# Mutating a minibinder against the UPF0434 protein EVA88_01290

Our target was EVA88_01290, a bacterial protein of the UPF0434 family. Its site was a largely hydrophobic patch of loops and short helices, with charged residues around the rim.

The target sequence: MNDATEQDKPIHAPSATPASASAVEPSMLELLVCPLTKTTLYFDRDAQELVSEQAGLAFPIRQGIPILLVEEARRV

The starting binder, 72 residues long: SPRLRAAVARLEERLGGSLEEIREGYEEVIRELPPGSPYANFAKGIIEQSDDLEVIRQNAKVLIIMLKRMLQ

A model of the two together, with the target as the first chain:
């Protein structure tokens, strides 16, 4: 029986398990819209980034999840 | 998590609604996610950096897909 501590399926997975890398599919990543410019993003598989050409930013993808935060983005 | 699953369903039902309705759906989903999780940060990033209906609605569709796959 699961006890009440974090419940059984917490995001806090303590191991550095490379994730359930049933990764977000590349075609799904291309559906994303840049929060700053309203334009679509280009998925750079080699860099693991989503590039907003209009904003001049490359947003990281970490463990299969996009991080669409300006402070996390690399200037391009 | 039944509460997260319900919040995702409510966000999905609201996709055709007003900006405010969709933002409420994001906030419900965020409340059911662990603080600081990658999914919560994705959702927060959208609603904190944009007030544009098209941005918010389109990225909500992606958020829903990602969460449904995680919950399977």
């Amino acid at each position: 029986m699961n006890d009440a501590t974090e419940q059984d399926k917490p995001i806090h997975a303590p191991s550095a398990t490379p994730a359930s890398a049933s990764a977000v599919e590349p075609s799904m990543l291309e559906l994303l819209v840049c929060p700053l410019t309203k334009t679509t993003l280009y998925f750079d598989r080699d860099a693991q980034e989503l590039v907003s050409e209009q904003a001049g930013l490359a947003f990281p993808i970490r463990q299969g999840i996009p991080i669409l935060l300006v402070e996390e983005a690399r200037r391009v | 998590s039944p509460r997260l699953r319900a919040a995702v369903a409510r966000l999905e039902e609201r996709l055709g609604g007003s900006l405010e309705e969709i933002r409420e759906g994001y906030e419900e989903v965020i409340r059911e996610l662990p603080p600081g999780s990658p999914y919560a940060n994705f959702a927060k990033g959208i609603i904190e950096q944009s007030d544009d209906l098209e941005v918010i609605r389109q990225n909500a569709k992606v958020l829903i897909i990602m969460l449904k796959r995680m919950l399977q």

The binder met the site mainly through its third and fourth helices. Every structure and binding effect here, however plausible, was computed rather than measured.

## 1. S37Q and Q49L

With S37Q and Q49L, predicted binding was far looser than for the starting design. Loop position 37 made no lasting contact either way. In helix 3, Q49 had hydrogen-bonded to the backbone of target L68 and V70. Leucine lay against target P35, L36 and V70 but could not form those bonds, a plausible cost.

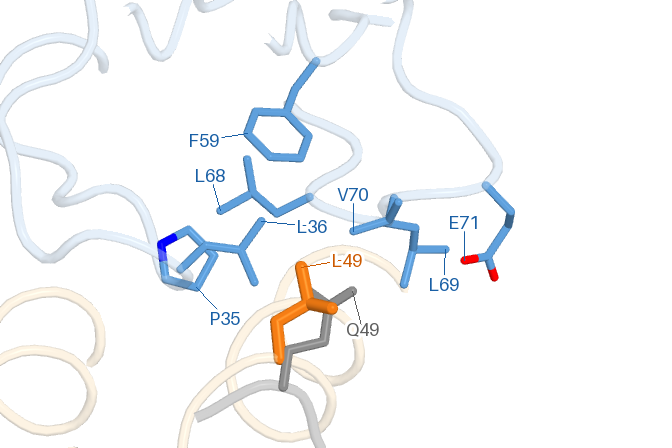
Q49L near target P35, L36, L68 and V70, with the old side chain gray, the new one orange and target residues blue. Dashes in these pictures mark polar contacts in a single prediction; the description keeps to bonds found in a majority of the models.

## 2. F42A and R69P

Given F42A and R69P, we would expect diminished binding. In helix 3, alanine left little of F42's packing against target L32, P66 and L68. In helix 4, proline, which tends to disrupt helices, removed R69's salt bridge to target E25. Either could have been responsible.

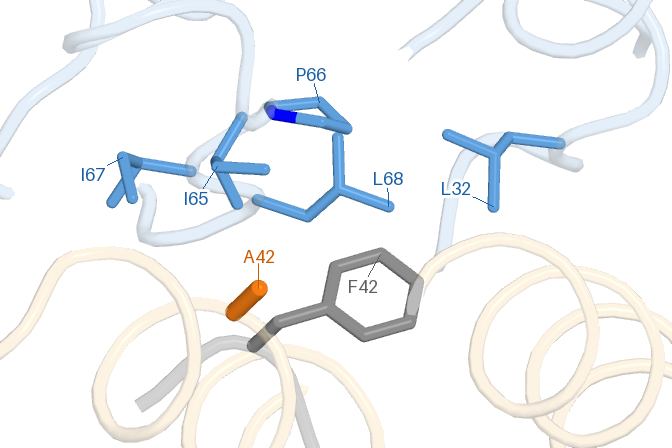
F42A beside target L32, P66 and L68.

## 3. Q49N and V62I

Next to the starting design, the variant with Q49N and V62I was predicted to bind worse. The shorter asparagine kept the backbone bond to target L68 but lost the one to V70. In helix 4, I62 added target M28 to valine's partners, L31 and L32.

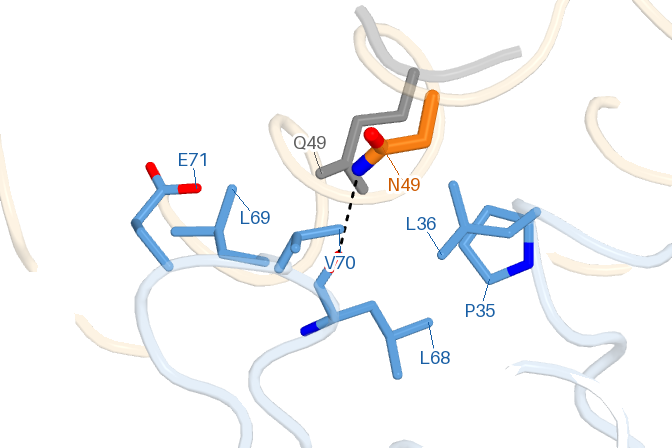
Q49N beside target L68 and V70.

## 4. Q49Y and Q58L

Following Q49Y and Q58L, predicted binding was reduced. Tyrosine hydrogen-bonded to target E71 and the V70 backbone, but no longer to L68. In helix 4, leucine gave up Q58's bond to the backbone of target L31 and only grazed V33.

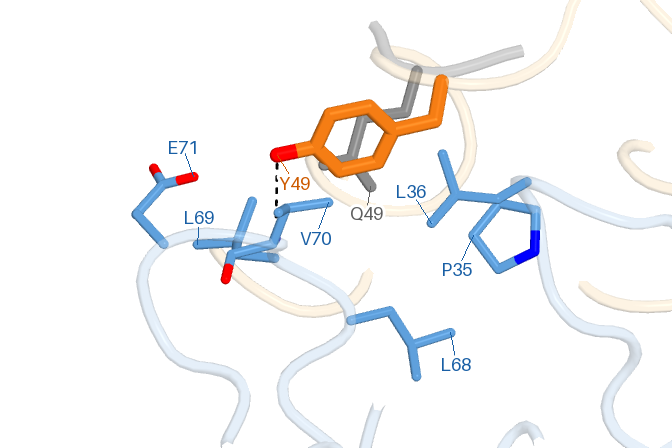
Q49Y beside target L68, V70 and E71.

## 5. V62I

The V62I variant was expected to bind more strongly, and it became the best design so far. Isoleucine's extra carbon reached target M28, probably filling the hydrophobic patch better, while binder F42 gained contact with target I65. This also pointed to Q49N as the liability in design 3.

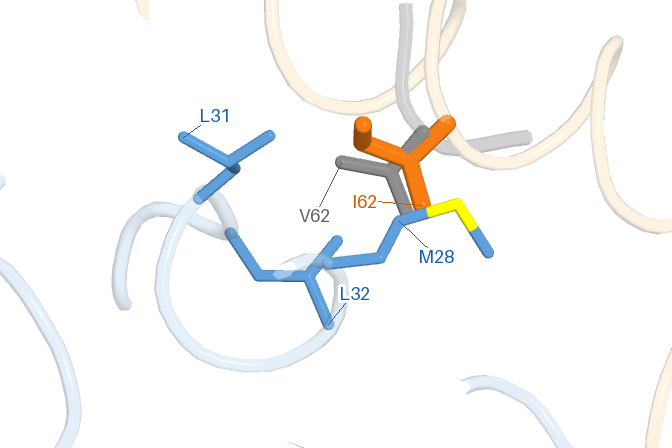
V62I beside target M28, L31 and L32.

## 6. S50W and N59W

If S50W and N59W were made, the binder was predicted to bind far worse. No reliable bound arrangement emerged. Loop residue S50 had rested on target P35, and N59 in helix 4 had bonded to the backbone of target V33. Tryptophan may have been too bulky at either spot.

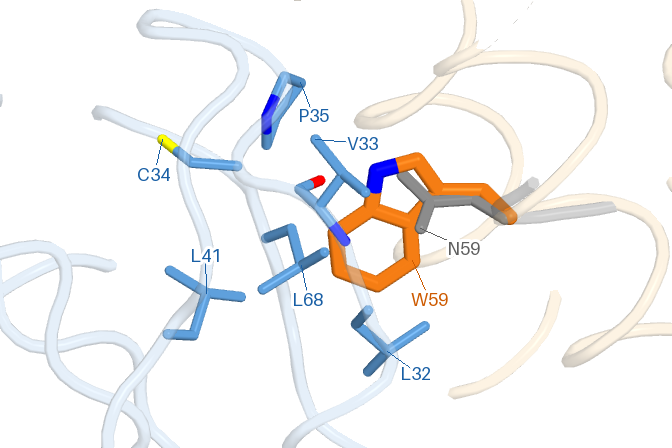
N59W near target L32, V33 and C34, with the variant laid onto the earlier design's pose.

## 7. Q49Y

Q49Y alone gave looser predicted binding than the best design so far. Tyrosine again spread over target P35 and L36 and bonded to V70 and E71, but lost the L68 backbone bond; binder I46 also left target L68. Broader contact apparently could not replace glutamine's fit to the backbone.

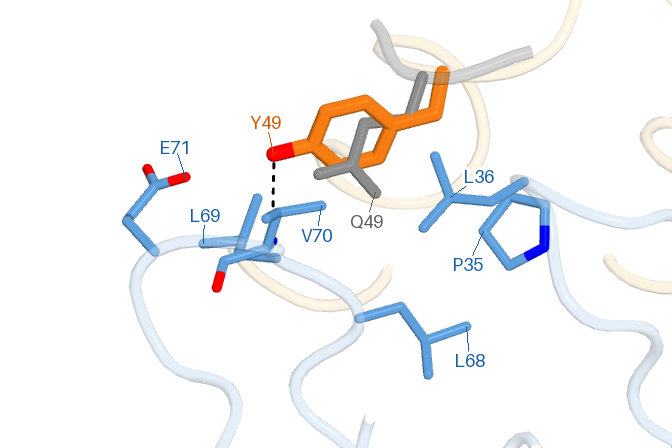
Q49Y among target P35, L36, V70 and E71.

## 8. F42L and Q58E

Given F42L and Q58E, expected binding improved, and both were carried forward. Leucine kept target I65, P66 and L68 but released L32. Glutamate, unable to donate a hydrogen bond, lost Q58's hold on target L31 and V33, and binder I62 slipped off target M28. These losses did not explain the gain.

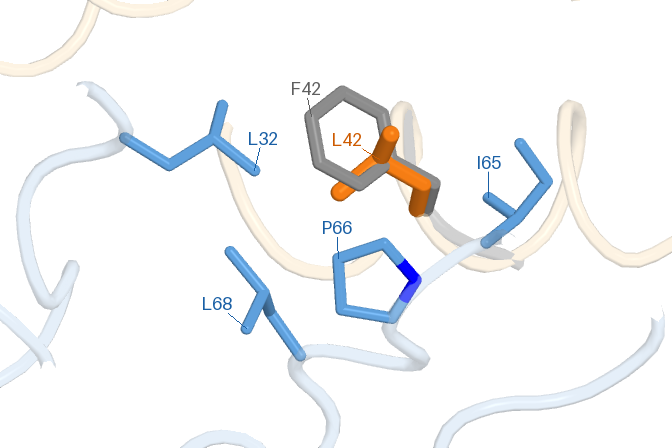
F42L beside target L32, I65, P66 and L68.

## 9. L42F

Next to the new best design, the L42F variant was predicted to bind far worse. The binder shifted, and the restored ring lay against target M28, L32 and P66, away from I65 and L68. With E58 present, leucine seemed the better fit, suggesting that F42L had driven the previous gain.

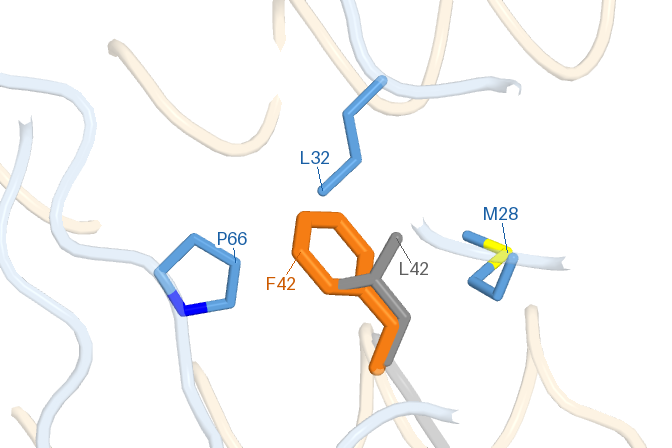
L42F near target M28, L32 and P66, with the old binder laid onto the new pose.

## 10. L42F and Q49Y

Following L42F and Q49Y, predicted binding was greatly reduced. This time phenylalanine kept leucine's partners and added target L32, while tyrosine again lost the bond to target L68. Each mutation had fared poorly alone, and neither rescued the other.

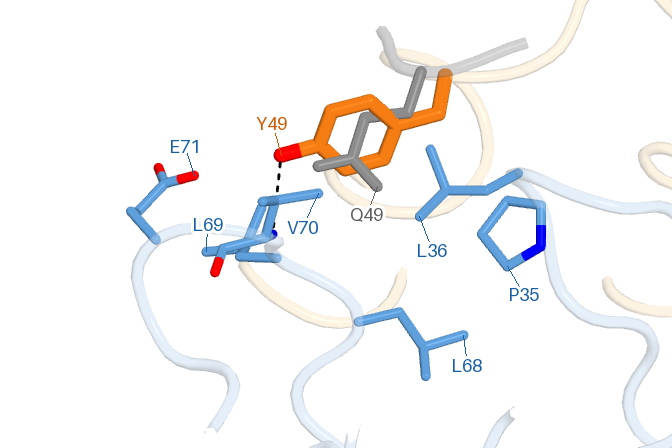
Q49Y beside target L68, L69, V70 and E71.

## 11. G45A and Q49Y

The variant with G45A and Q49Y was expected to bind much more weakly. In helix 3, G45 had brushed target P35, L68 and L69, whereas alanine made no lasting contact. Tyrosine now formed no hydrogen bonds to the target, and binder E54 lost its salt bridge to target K38. The added methyl may have crowded a close approach.

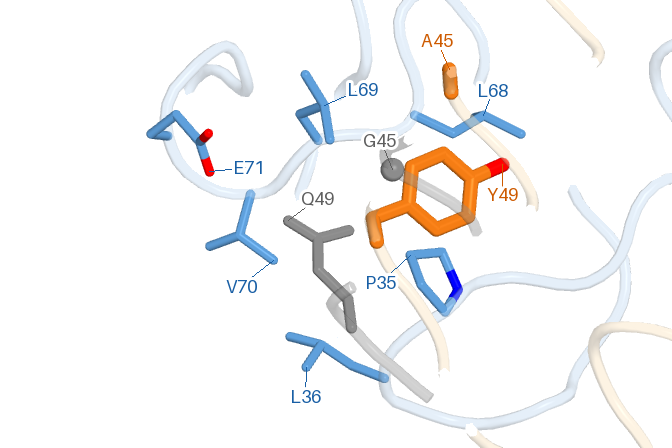
Q49Y and G45A near target P35, L68 and L69.

## 12. I65H and R69K

If I65H and R69K were made in helix 4, the binder was predicted to bind far worse. The more polar histidine still met target M28. Lysine kept the positive charge but lost arginine's contact with M28 and its salt bridge to target E25, so charge alone seemed insufficient.

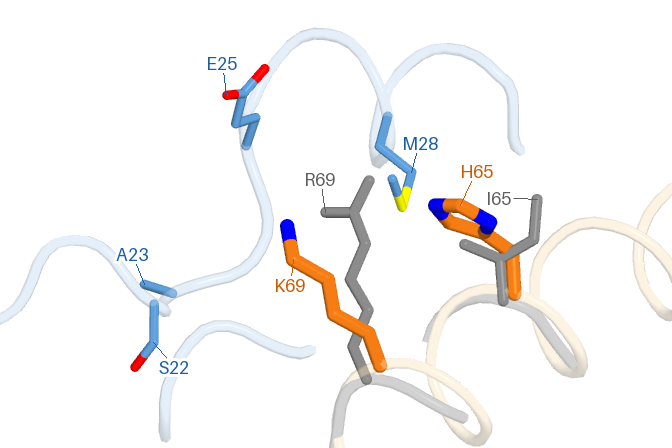
R69K and I65H near target A23, E25 and M28.

## 13. I46V and E58Q

With I46V and E58Q, predicted binding was tighter, and this became the best design so far. Position 46, in helix 3, only skimmed target P35 and L68 before and after. Glutamine regained the backbone bond to target L31 and the packing against V33, a plausible source of the gain, though neither mutation was tested alone.

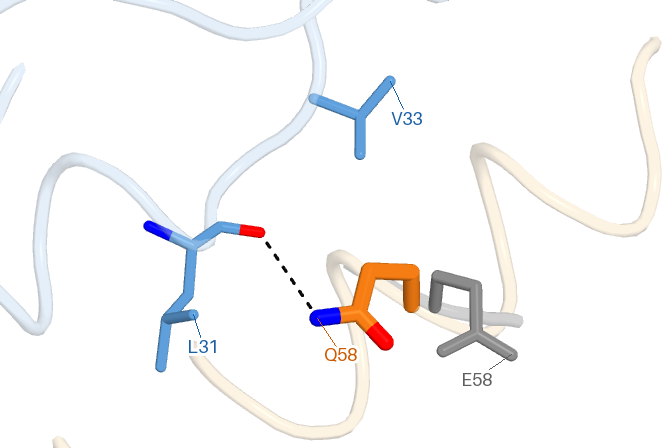
E58Q beside target L31 and V33.

## 14. K44L and N59S

Given K44L and N59S, we would expect greatly diminished binding. The complex had no dependable pose. K44, in helix 3, had hardly met target L69, whereas N59 had rested on target L32 and bonded to the V33 backbone. Serine was perhaps too short for that role.

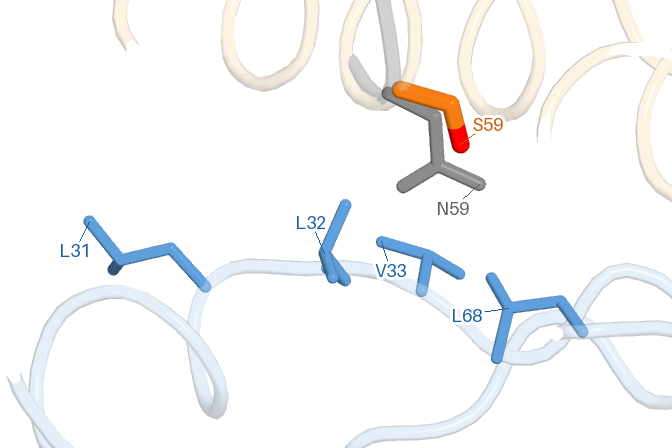
N59S near target L32 and V33, with the variant laid onto the earlier design's pose.

## 15. N41I and I62L

Next to the best design so far, the variant with N41I and I62L was predicted to bind far worse. In helix 3, isoleucine abandoned N41's contacts with target I67 and L69. Leucine at 62 traded target L31 for M28 and P66, and binder Q58 lost its bond to L31. Either change might have unsettled the interface.

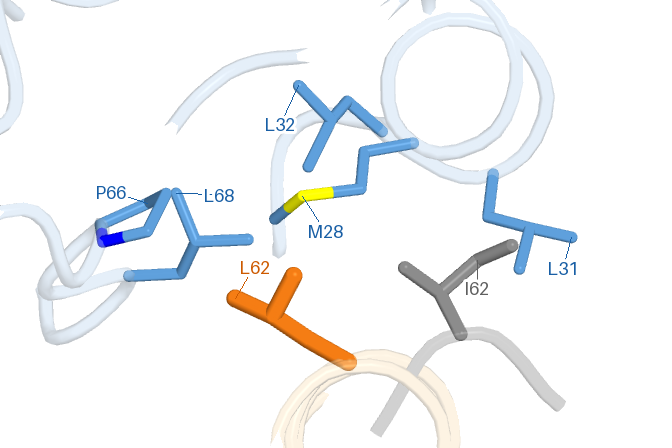
I62L beside target M28, L31, L32 and P66.

## 16. E48K and I65V

Following E48K and I65V, predicted binding was essentially unaltered, and neither was kept. In helix 3, E48 had only brushed target L69, while lysine formed a salt bridge with target E71. Valine, like isoleucine, rested on target M28. The effects may have been small or may have cancelled.

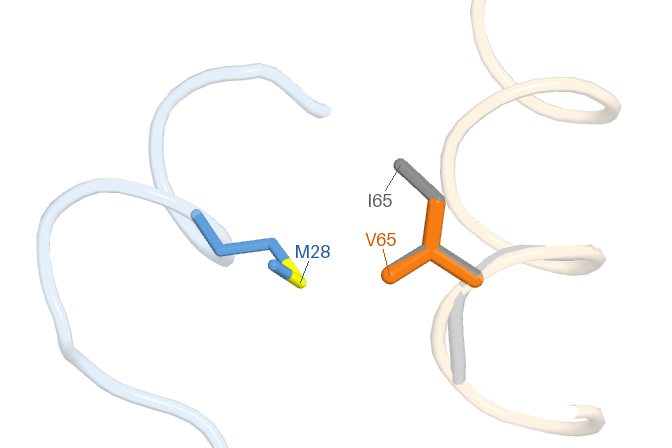
I65V beside target M28.

## 17. V46M

The V46M variant was expected to bind much more weakly. Methionine only grazed target L32, P35 and L68, while binder E54 lost its salt bridge to target K38 and binder N59 left target L32. The longer chain may have disturbed the fit without adding useful packing.

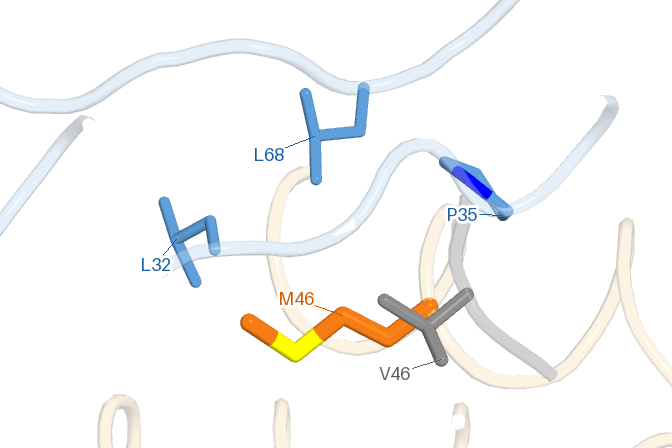
V46M near target L32, P35 and L68.

## 18. Y39W

If Y39W was made in helix 3, the binder was predicted to bind far worse. Both rings lay against target I65, although binder P38 lost target Q63 and some packing was gained elsewhere. The contacts did not explain so large a drop.

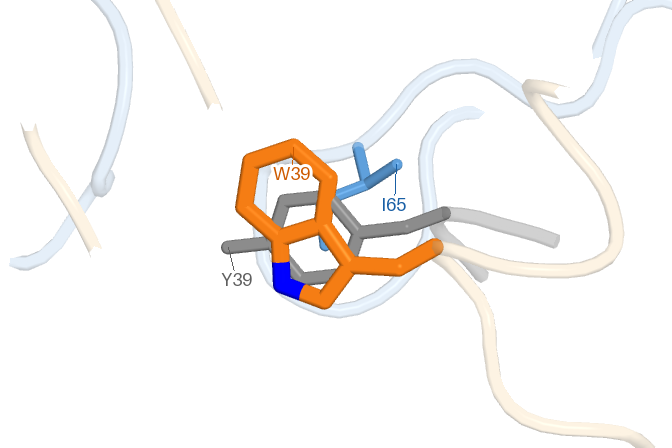
Y39W beside target I65.

## What the predictions favored

The best overall was design 13, carrying F42L, I46V and V62I, with Q58 restored. It had a confidently modelled interface and was predicted to bind far better than the start.

Its sequence: SPRLRAAVARLEERLGGSLEEIREGYEEVIRELPPGSPYANLAKGVIEQSDDLEVIRQNAKILIIMLKRMLQ

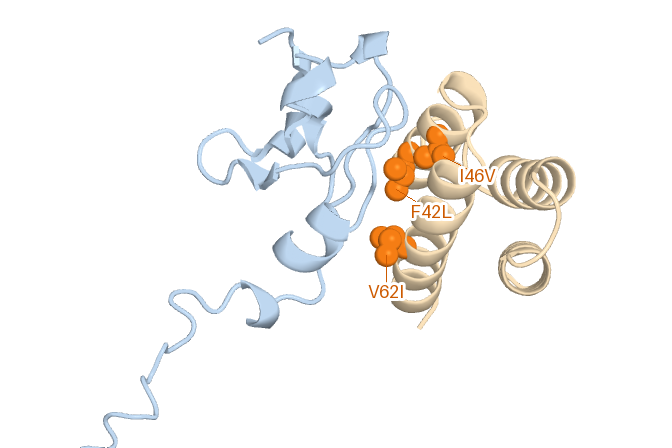
The whole final complex, with the target pale blue, the binder pale orange and side chains that differ from the start as orange spheres.

The predictions favored medium-sized hydrophobic side chains at the center: binder L42 against target I65 and L68, and binder I62 against target L31 and L32. Nearby, they preferred tyrosine to tryptophan at binder position 39 and valine to methionine at 46.

Around that core, they favored amides that could reach the target's backbone: binder Q49 to target L68 and V70, Q58 to L31, and N59 to V33. Every design that replaced Q49 or N59 fared worse, though only Q49Y was tested alone. At the rim, the best design paired binder D52 and E54 with target K38, and binder R69 with target E25.

The changes to avoid, by these predictions, were added bulk at binder positions 39, 42, 46 and 49, and probably the loss of those amides or of R69.